# Minibinder substitutions against prefoldin subunit 2

The target was prefoldin subunit 2 from Plagiorchiida.

Target sequence: MSTSSKAKPLSEEEIVEGFNRLRYEQRSIASKINDLEMDQREHNMVIKVLQGVDPNRKCMRMIDNVLIERQVKDILPALQLNVQKMTECIENLTKQFEEKGWELQRYKTEHKIRIAGEKESNEPEKKDVTSSGVLVS

Starting binder: NSRLIIKRIRADMSPEELARAVAEILRELGVEVESVTIRYNPNSSRGVIRLELRTKRGERIEAFIIRTGDKIDIIIIPEVREQ

Folding the sequences together gives this model.
């Protein structure tokens, strides 16, 4: 297939495609946040149950296929640390989500401003003007 | 201070397989497990699986299977029946 080697401005199709990719990336970050929030709620439920148990109560804990005897007071700090790490991760992802949101707004404004400062992409215009979608004197 | 029991348990096992593994561990420790009730989110391959195990003597044992990424952490809380 011979592909065109002509350099030309982004088509409306390419602009929409780029916007949709940014939206997909933001939705992906949101999905990760939702997953972590769910995991965090489930961890907090276990912590709440254990907080209602005698701290000296003996229990068994298996990590990496090794079963060991512990007391509730030994398990709680480890679970609470996991929740704290989830909070920090959620905060970081929330910042990434917000940054992607600003990137989306800039992308939307940039392409609107370009189109408004030049001829609208949906109106008939002379296609003979190369780069007219980028610069108009 | 602890007895070491090594079992091949993987985070990608089904909730039912994980529950069976916990019951097997308890049986190796001499606990006569009669029944297991499993609670989990069926729409997620992660998160906590809650088990309520009952012994033939009517004792109740709670277990939490915590899945975080590829890691699995199991907490088993035996409950001594009073009287």
């Amino acid at each position: 297939m011979s592909t065109s080697s002509k350099a030309k401005p982004l088509s409306e199709e390419e602009i929409v495609e780029g916007f949709n990719r940014l939206r997909y990336e933001q939705r992906s970050i949101a999905s990760k946040i939702n997953d972590l929030e769910m995991d965090q709620r489930e961890h907090n439920m276990v912590i709440k149950v254990l907080q209602g148990v005698d701290p000296n109560r003996k229990c068994m804990r298996m990590i990496d296929n090794v079963l060991i005897e512990r007391q509730v007071k030994d398990i709680l700090p480890a679970l609470q640390l996991n929740v704290q790490k989830m909070t920090e991760c959620i905060e970081n992802l929330t910042k990434q989500f917000e940054e992607k949101g600003w990137e989306l707004q800039r992308y939307k404004t940039e392409h609107k401003i370009r189109i408004a400062g030049e001829k609208e992409s949906n109106e008939p215009e002379k296609k003979d003007v190369t780069s007219s979608g980028v610069l108009v004197s | 201070n602890s007895r070491l029991i090594i079992k091949r348990i993987r985070a990608d096992m089904s909730p039912e397989e994980l529950a069976r593994a916990v019951a097997e561990i308890l049986r190796e420790l001499g606990v006569e497990v009669e029944s297991v009730t499993i609670r989990y989110n069926p729409n997620s391959s992660r998160g906590v699986i809650r088990l309520e195990l009952r012994t033939k003597r009517g004792e109740r044992i709670e277990a939490f299977i915590i899945r975080t990424g590829d890691k699995i952490d199991i907490i088993i809380i035996p409950e001594v029946r009073e009287q």

All structures and binding outcomes here were computed, and none was measured.

## 1. L4Y and F64I

Placed in the starting design, L4Y and F64I were predicted to be unfavorable to binding. In the binder's N-terminal loop, Y4 gained packing and a backbone hydrogen bond with target L67. On the binder's third strand, F64 had covered the target's helical V46 and V49, whereas I64 reached only V46. Binder R46 also lost target D35. Reduced hydrophobic coverage may have outweighed the loop's gain, and the starting design remained the incumbent.

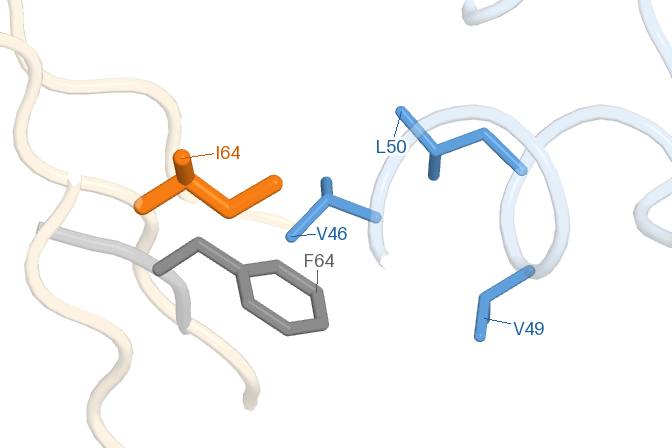
F64I beside target V46, V49 and L50, with the old side chain gray, the new one orange and target residues blue. In every panel, a dashed line is a polar contact in that particular model; the discussion ignores those that don't recur across predictions.

## 2. K7A

With K7A applied, binding was expected to strengthen. The binder's loop lysine had only grazed target N65, while alanine settled against it and made a backbone-to-backbone hydrogen bond. Elsewhere, binder Y40 gained a hydrogen bond to target E42. Closer pairing of the loops plausibly helped, and K7A was carried forward.

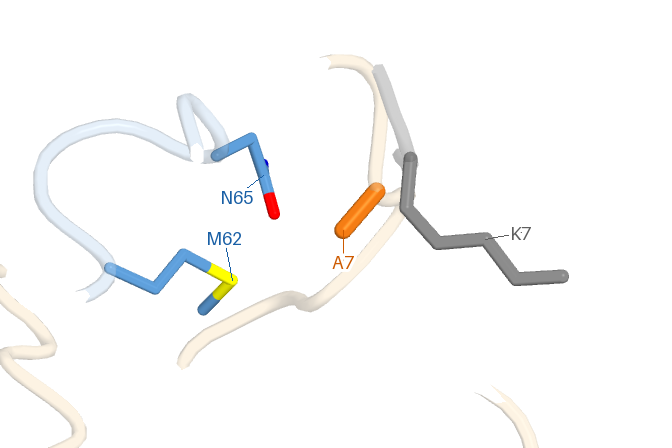
K7A with target M62 and N65.

## 3. A7F

The computed verdict on A7F was essentially unchanged binding. Phenylalanine gave up alanine's packing and backbone bond with target N65 and lay against target M62 instead. The new hydrophobic contact may have offset that loss. The incumbent kept A7.

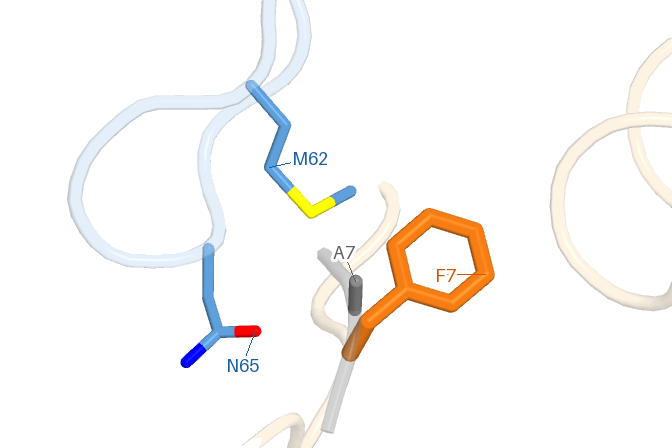
A7F with target M62 and N65.

## 4. I66S and E79F

The modelled effect of I66S and E79F was a large drop in target engagement. On the binder's third strand, I66 had lightly touched target H43 and L79, and serine made no lasting contact. Binder loop residue 79 traded a glancing contact with target R57 for packing against target V53. Binder A7 and V48 also lost packing against target N65 and V46, respectively. Neither substitution could be blamed separately, and both were dropped.

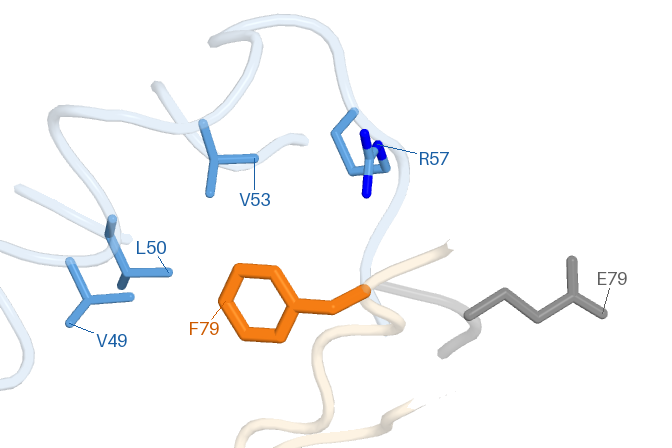
E79F near target V49, L50, V53 and R57, with the old binder overlaid on the new pose.

## 5. F64V and P78S

Predicted affinity after F64V and P78S was greatly reduced. Like isoleucine before it, valine at binder position 64 held target V46 but missed V49. On the binder's fourth strand, P78 had rested on target M60, whereas serine only brushed target R57. The pose shifted, and binder A7 lost target N65. Shrinking the aromatic side chain while removing a rigid proline may have unseated the sheet, and the incumbent stood.

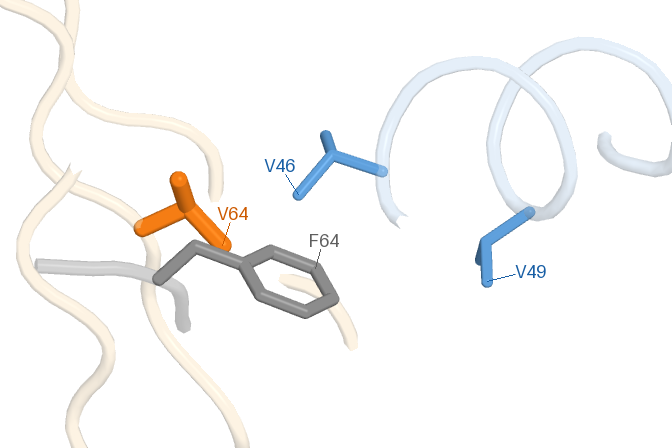
F64V with target V46 and V49.

## 6. K71Y

In the model, K71Y appeared strongly unfavorable to binding and was rejected. Neither residue at this fourth-strand position made a steady target contact, although the lysine had formed a salt bridge with target D64 in the starting design. Binder A7 lost its packing against target N65, and binder Y40 its hydrogen bond to target E42. The local contacts did not explain so large a loss.

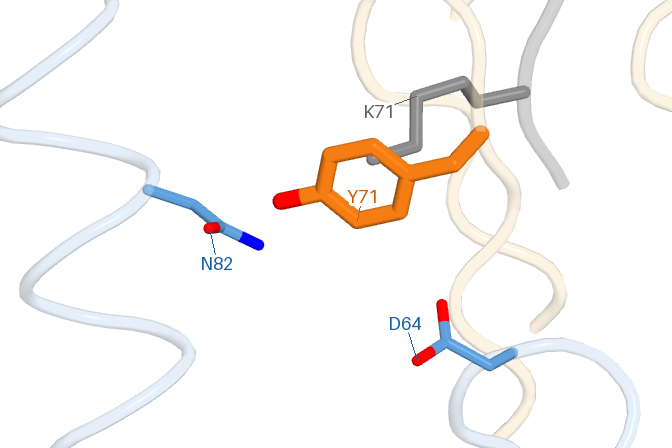
K71Y near target D64 and N82.

## 7. A7V

Applying A7V was expected to weaken binding. Valine kept only a faint contact with target N65, losing alanine's backbone bond without gaining phenylalanine's packing against target M62. Size alone could not explain this, since the larger ring had been tolerated. The binder's loop seemed to need one contact or the other, and A7 stayed.

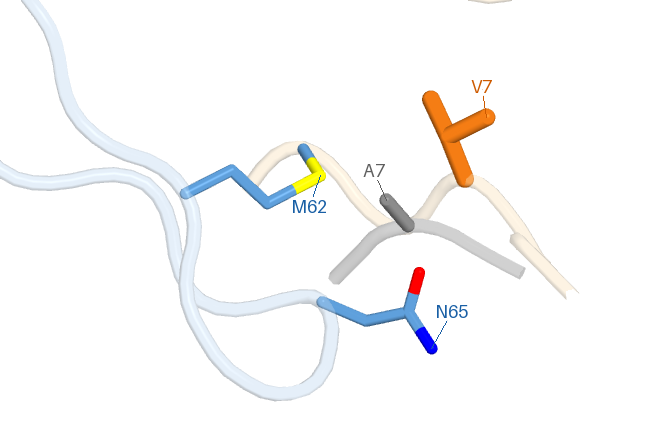
A7V with target M62 and N65.

## 8. I5L and S44R

For I5L and S44R, the predicted verdict was improved binding. Binder loop residue 5 skimmed target N65, V66 and L67 both before and after. In another binder loop, S44 had made no steady contact, but arginine lay along target M38 and formed salt bridges with target D39 and E42. A long, positive side chain suited this acidic helix face and was the likelier contributor, though it was not tested alone. Both substitutions entered the incumbent.

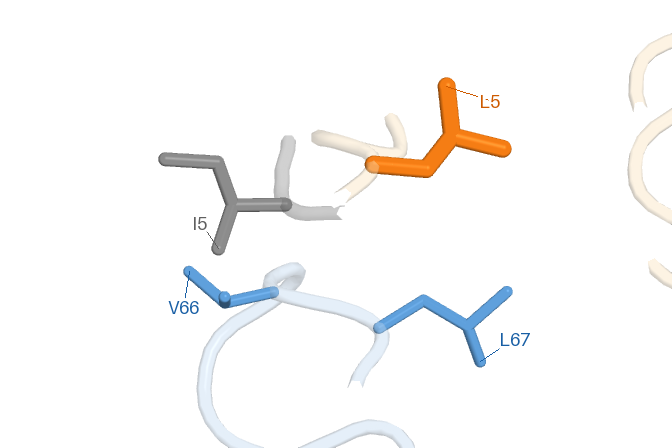
I5L beside target V66 and L67.

## 9. I25L and I75W

Computed target engagement fell with I25L and I75W. In the binder's helix, residue 25 moved its contact from target M62 to L67. On the fourth strand, binder W75 kept the isoleucine's contacts with target I75 and L79 and added target R61, while binder V48 lost target M45. The bulky indole may have fitted poorly, or leaving M62 may have been costly. Neither substitution was kept.

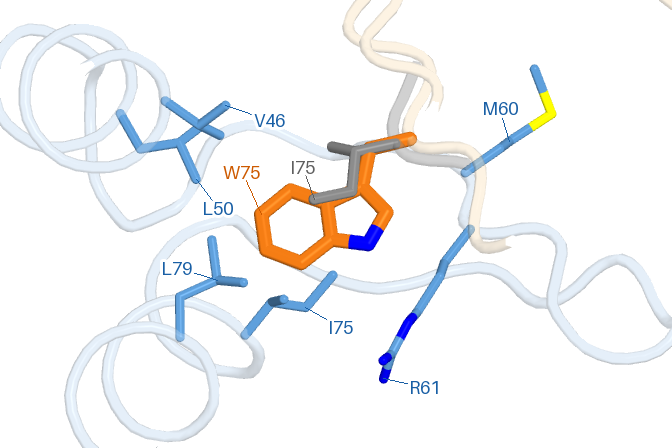
Binder I75W among target V46, L50, M60, R61, I75 and L79.

## 10. D73W

After D73W, predicted affinity was lower. The aspartate on the binder's fourth strand had formed a salt bridge with target R61. Tryptophan spread over target R61, I63 and L79 but lost that polar pairing, which the extra hydrophobic surface apparently could not replace. The incumbent retained D73.

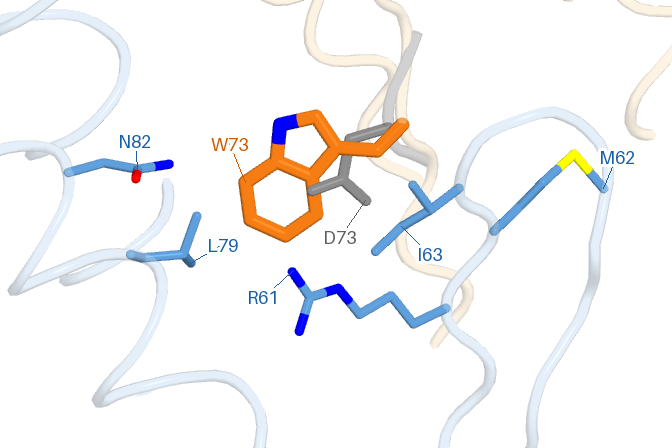
D73W with target R61, M62, I63, L79 and N82.

## 11. Y40Q and V48Y

Together, Y40Q and V48Y seemed unfavorable to binding in the prediction. On the binder's first strand, Y40 had hydrogen-bonded to target E42 and leaned on E42 and M45, and glutamine lost all of this. On the second strand, Y48 kept valine's contacts and added target V46, while binder R44 lost its salt bridge to target D39. Removing Y40 was a plausible cause, though not an isolated one. The pair was discarded.

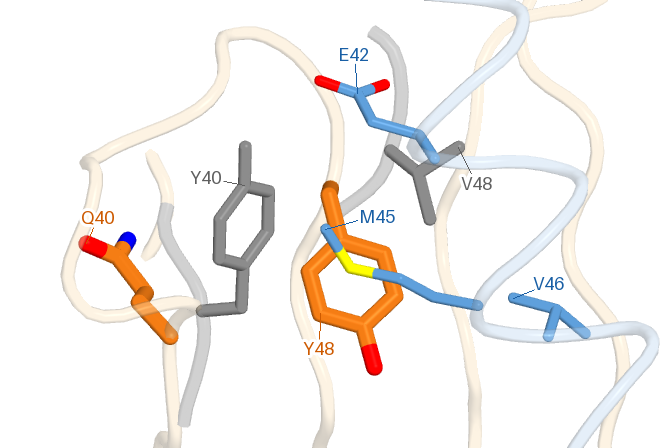
V48Y and Y40Q with target E42, M45 and V46.

## 12. I77V

With I77V, binding was expected to stay about the same. On the binder's fourth strand, isoleucine had touched target L50 and C59, and the shorter valine reached only C59. The L50 contact therefore looked dispensable in this background, but the incumbent kept I77.

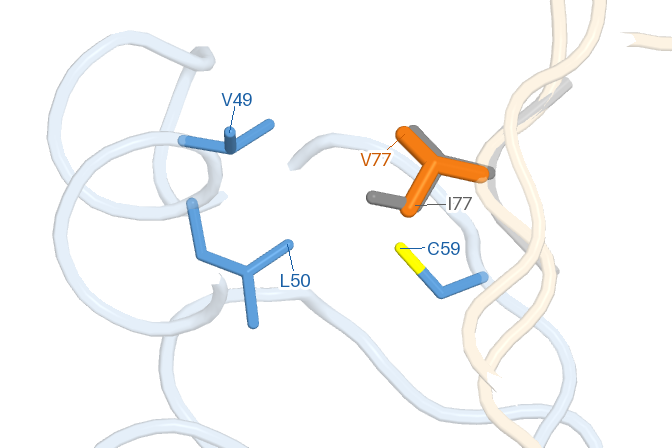
I77V with target V49, L50 and C59.

## 13. V48L and D73Q

The modelled verdict on V48L and D73Q was stronger binding. Binder L48 preserved the backbone hydrogen bond and packing with target E42 and shifted from target M45 to V46. Binder Q73 replaced the salt bridge to target R61 with a hydrogen bond and also nestled against target I63, combining polar pairing with packing. The gain came even though binder R44 lost target M38, D39 and E42, suggesting that those contacts were not essential. Credit could not be divided, and both substitutions joined the incumbent.

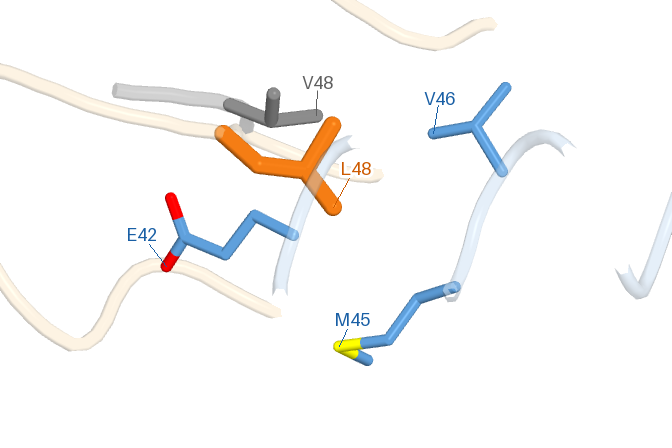
V48L with target E42, M45 and V46.

## 14. L4V and Q73E

Predicted engagement dropped sharply with L4V and Q73E. Binder residue 4 remained marginal, near target V66 and L67. Binder E73 restored a salt bridge to target R61 and kept the I63 contact, and binder R44 regained target M38 and E42. However, binder Y40 lost its hold on target E42 and M45. Added salt bridges evidently did not guarantee a better interface, and the incumbent was unchanged.

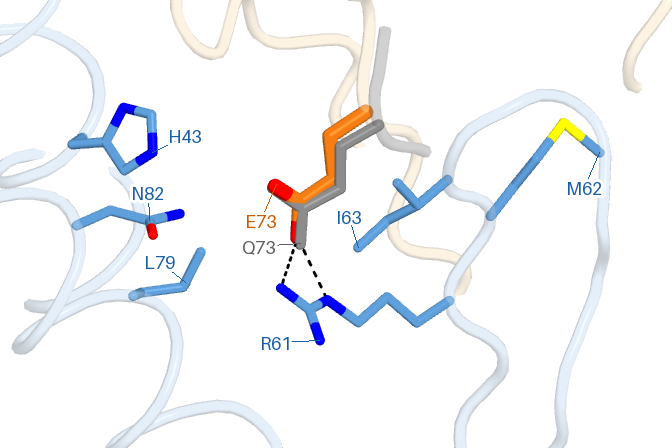
Q73E with target H43, R61, M62, I63, L79 and N82.

## 15. E62L and I66L

Computed affinity after E62L and I66L was about the same. Both lay on the binder's third strand. Residue 62 scarcely reached target V49 as either glutamate or leucine, while L66 exchanged light contacts with target H43, V46 and L79 for firmer packing against H43. These small changes were not carried forward.

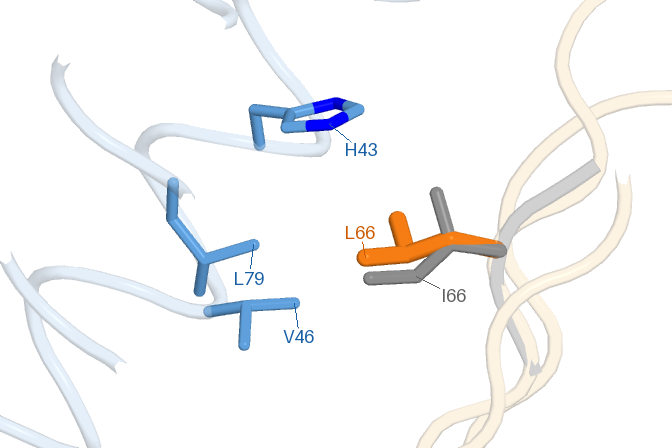
I66L with target H43, V46 and L79.

## 16. I66L and T68R

In the incumbent, I66L and T68R appeared inconsequential for predicted binding. Binder L66 again rested against target H43. Further along the strand, T68 had grazed target D39 and H43, whereas arginine reached target M86 and formed no salt bridge with D39. The added packing brought no evident benefit, and neither substitution was adopted.

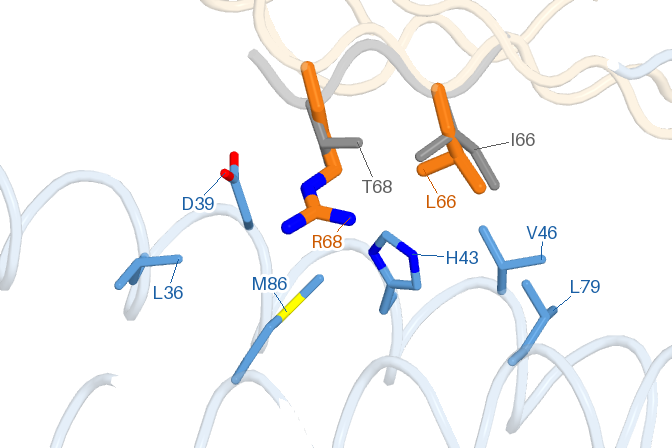
T68R and I66L with target L36, D39, H43, V46, L79 and M86.

## 17. L4V and I77V

When L4V and I77V were combined, binding was expected to weaken. Binder V4 only skimmed target V66 and L67, V77 again lost target L50, and binder Q73 shifted its packing from target I63 to R61. Because I77V alone had been neutral in an earlier incumbent, suspicion fell on L4V or the combination, although the faint contacts at position 4 offered no explanation. Both were dropped.

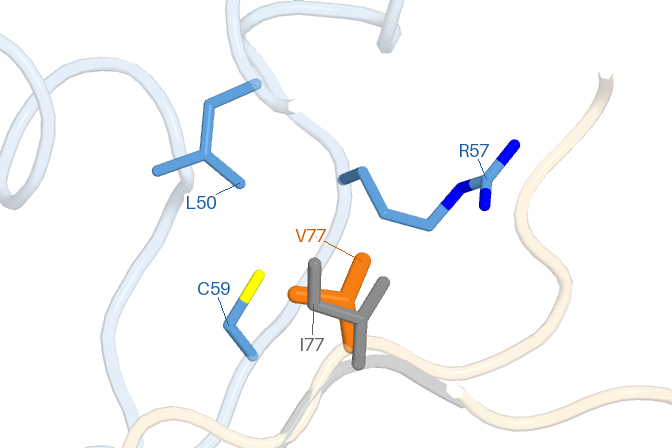
I77V with target L50, R57 and C59.

## 18. L4I and I66Y

The predicted verdict on L4I and I66Y was reduced binding. Binder I4 stayed at the fringe of target V66 and L67, while Y66 hydrogen-bonded to target D39 and lay against D39 and H43. These added contacts did not account for the decline. Every mutant replacing L4 had fared worse, though always with a second substitution. The incumbent stood.

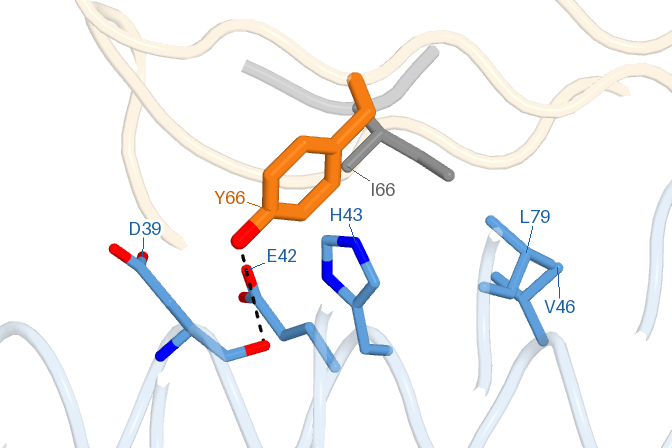
I66Y with target D39, E42, H43, V46 and L79.

## What the predictions favored

The best design was mutant 13, carrying I5L, K7A, S44R, V48L and D73Q. It was predicted to bind far better than the starting design, with a confidently modelled interface.

Final binder: NSRLLIARIRADMSPEELARAVAEILRELGVEVESVTIRYNPNRSRGLIRLELRTKRGERIEAFIIRTGDKIQIIIIPEVREQ

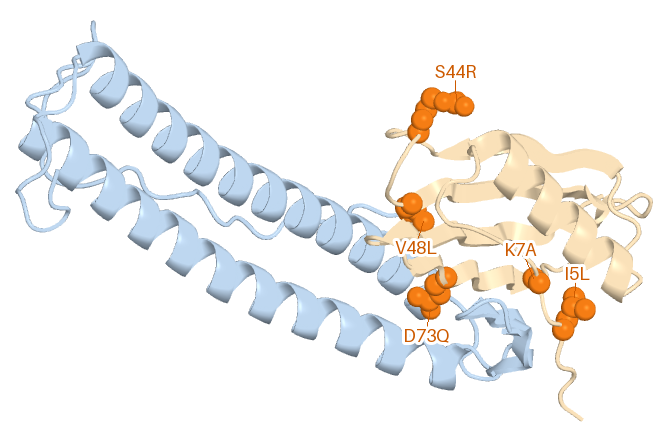
The final complex, with the target pale blue, the binder pale orange and side chains differing from the start as orange spheres.

The predictions favored a binder that extended the target's sheet. Binder I74 and I76 paired through their backbones with target M62 and M60, while I9 and P78 made backbone-mediated bonds with target N65 and R57. Aliphatic side chains filled the adjoining surface, with binder I75 against target I75 and L79, and binder I77 against target L50 and C59.

Along the target's helix, the models favored aromatic F64 spanning V46 and V49, leucine at 48 against E42 and V46, and Y40 engaging E42 and M45. Binder R46 supplied positive charge beside target D35 and D39. Position 73 did best with a neutral polar side chain that reached both target R61 and I63, and position 7 accepted alanine or phenylalanine.

The predictions argued against valine or lysine at binder position 7, tyrosine at 71 and tryptophan at 73. Paired substitutions gave less certain warnings against shrinking F64, replacing L4, Y40 or P78, and introducing S66, Y66, E73 or W75. Extra contacts often brought no predicted gain, particularly when established ones were lost.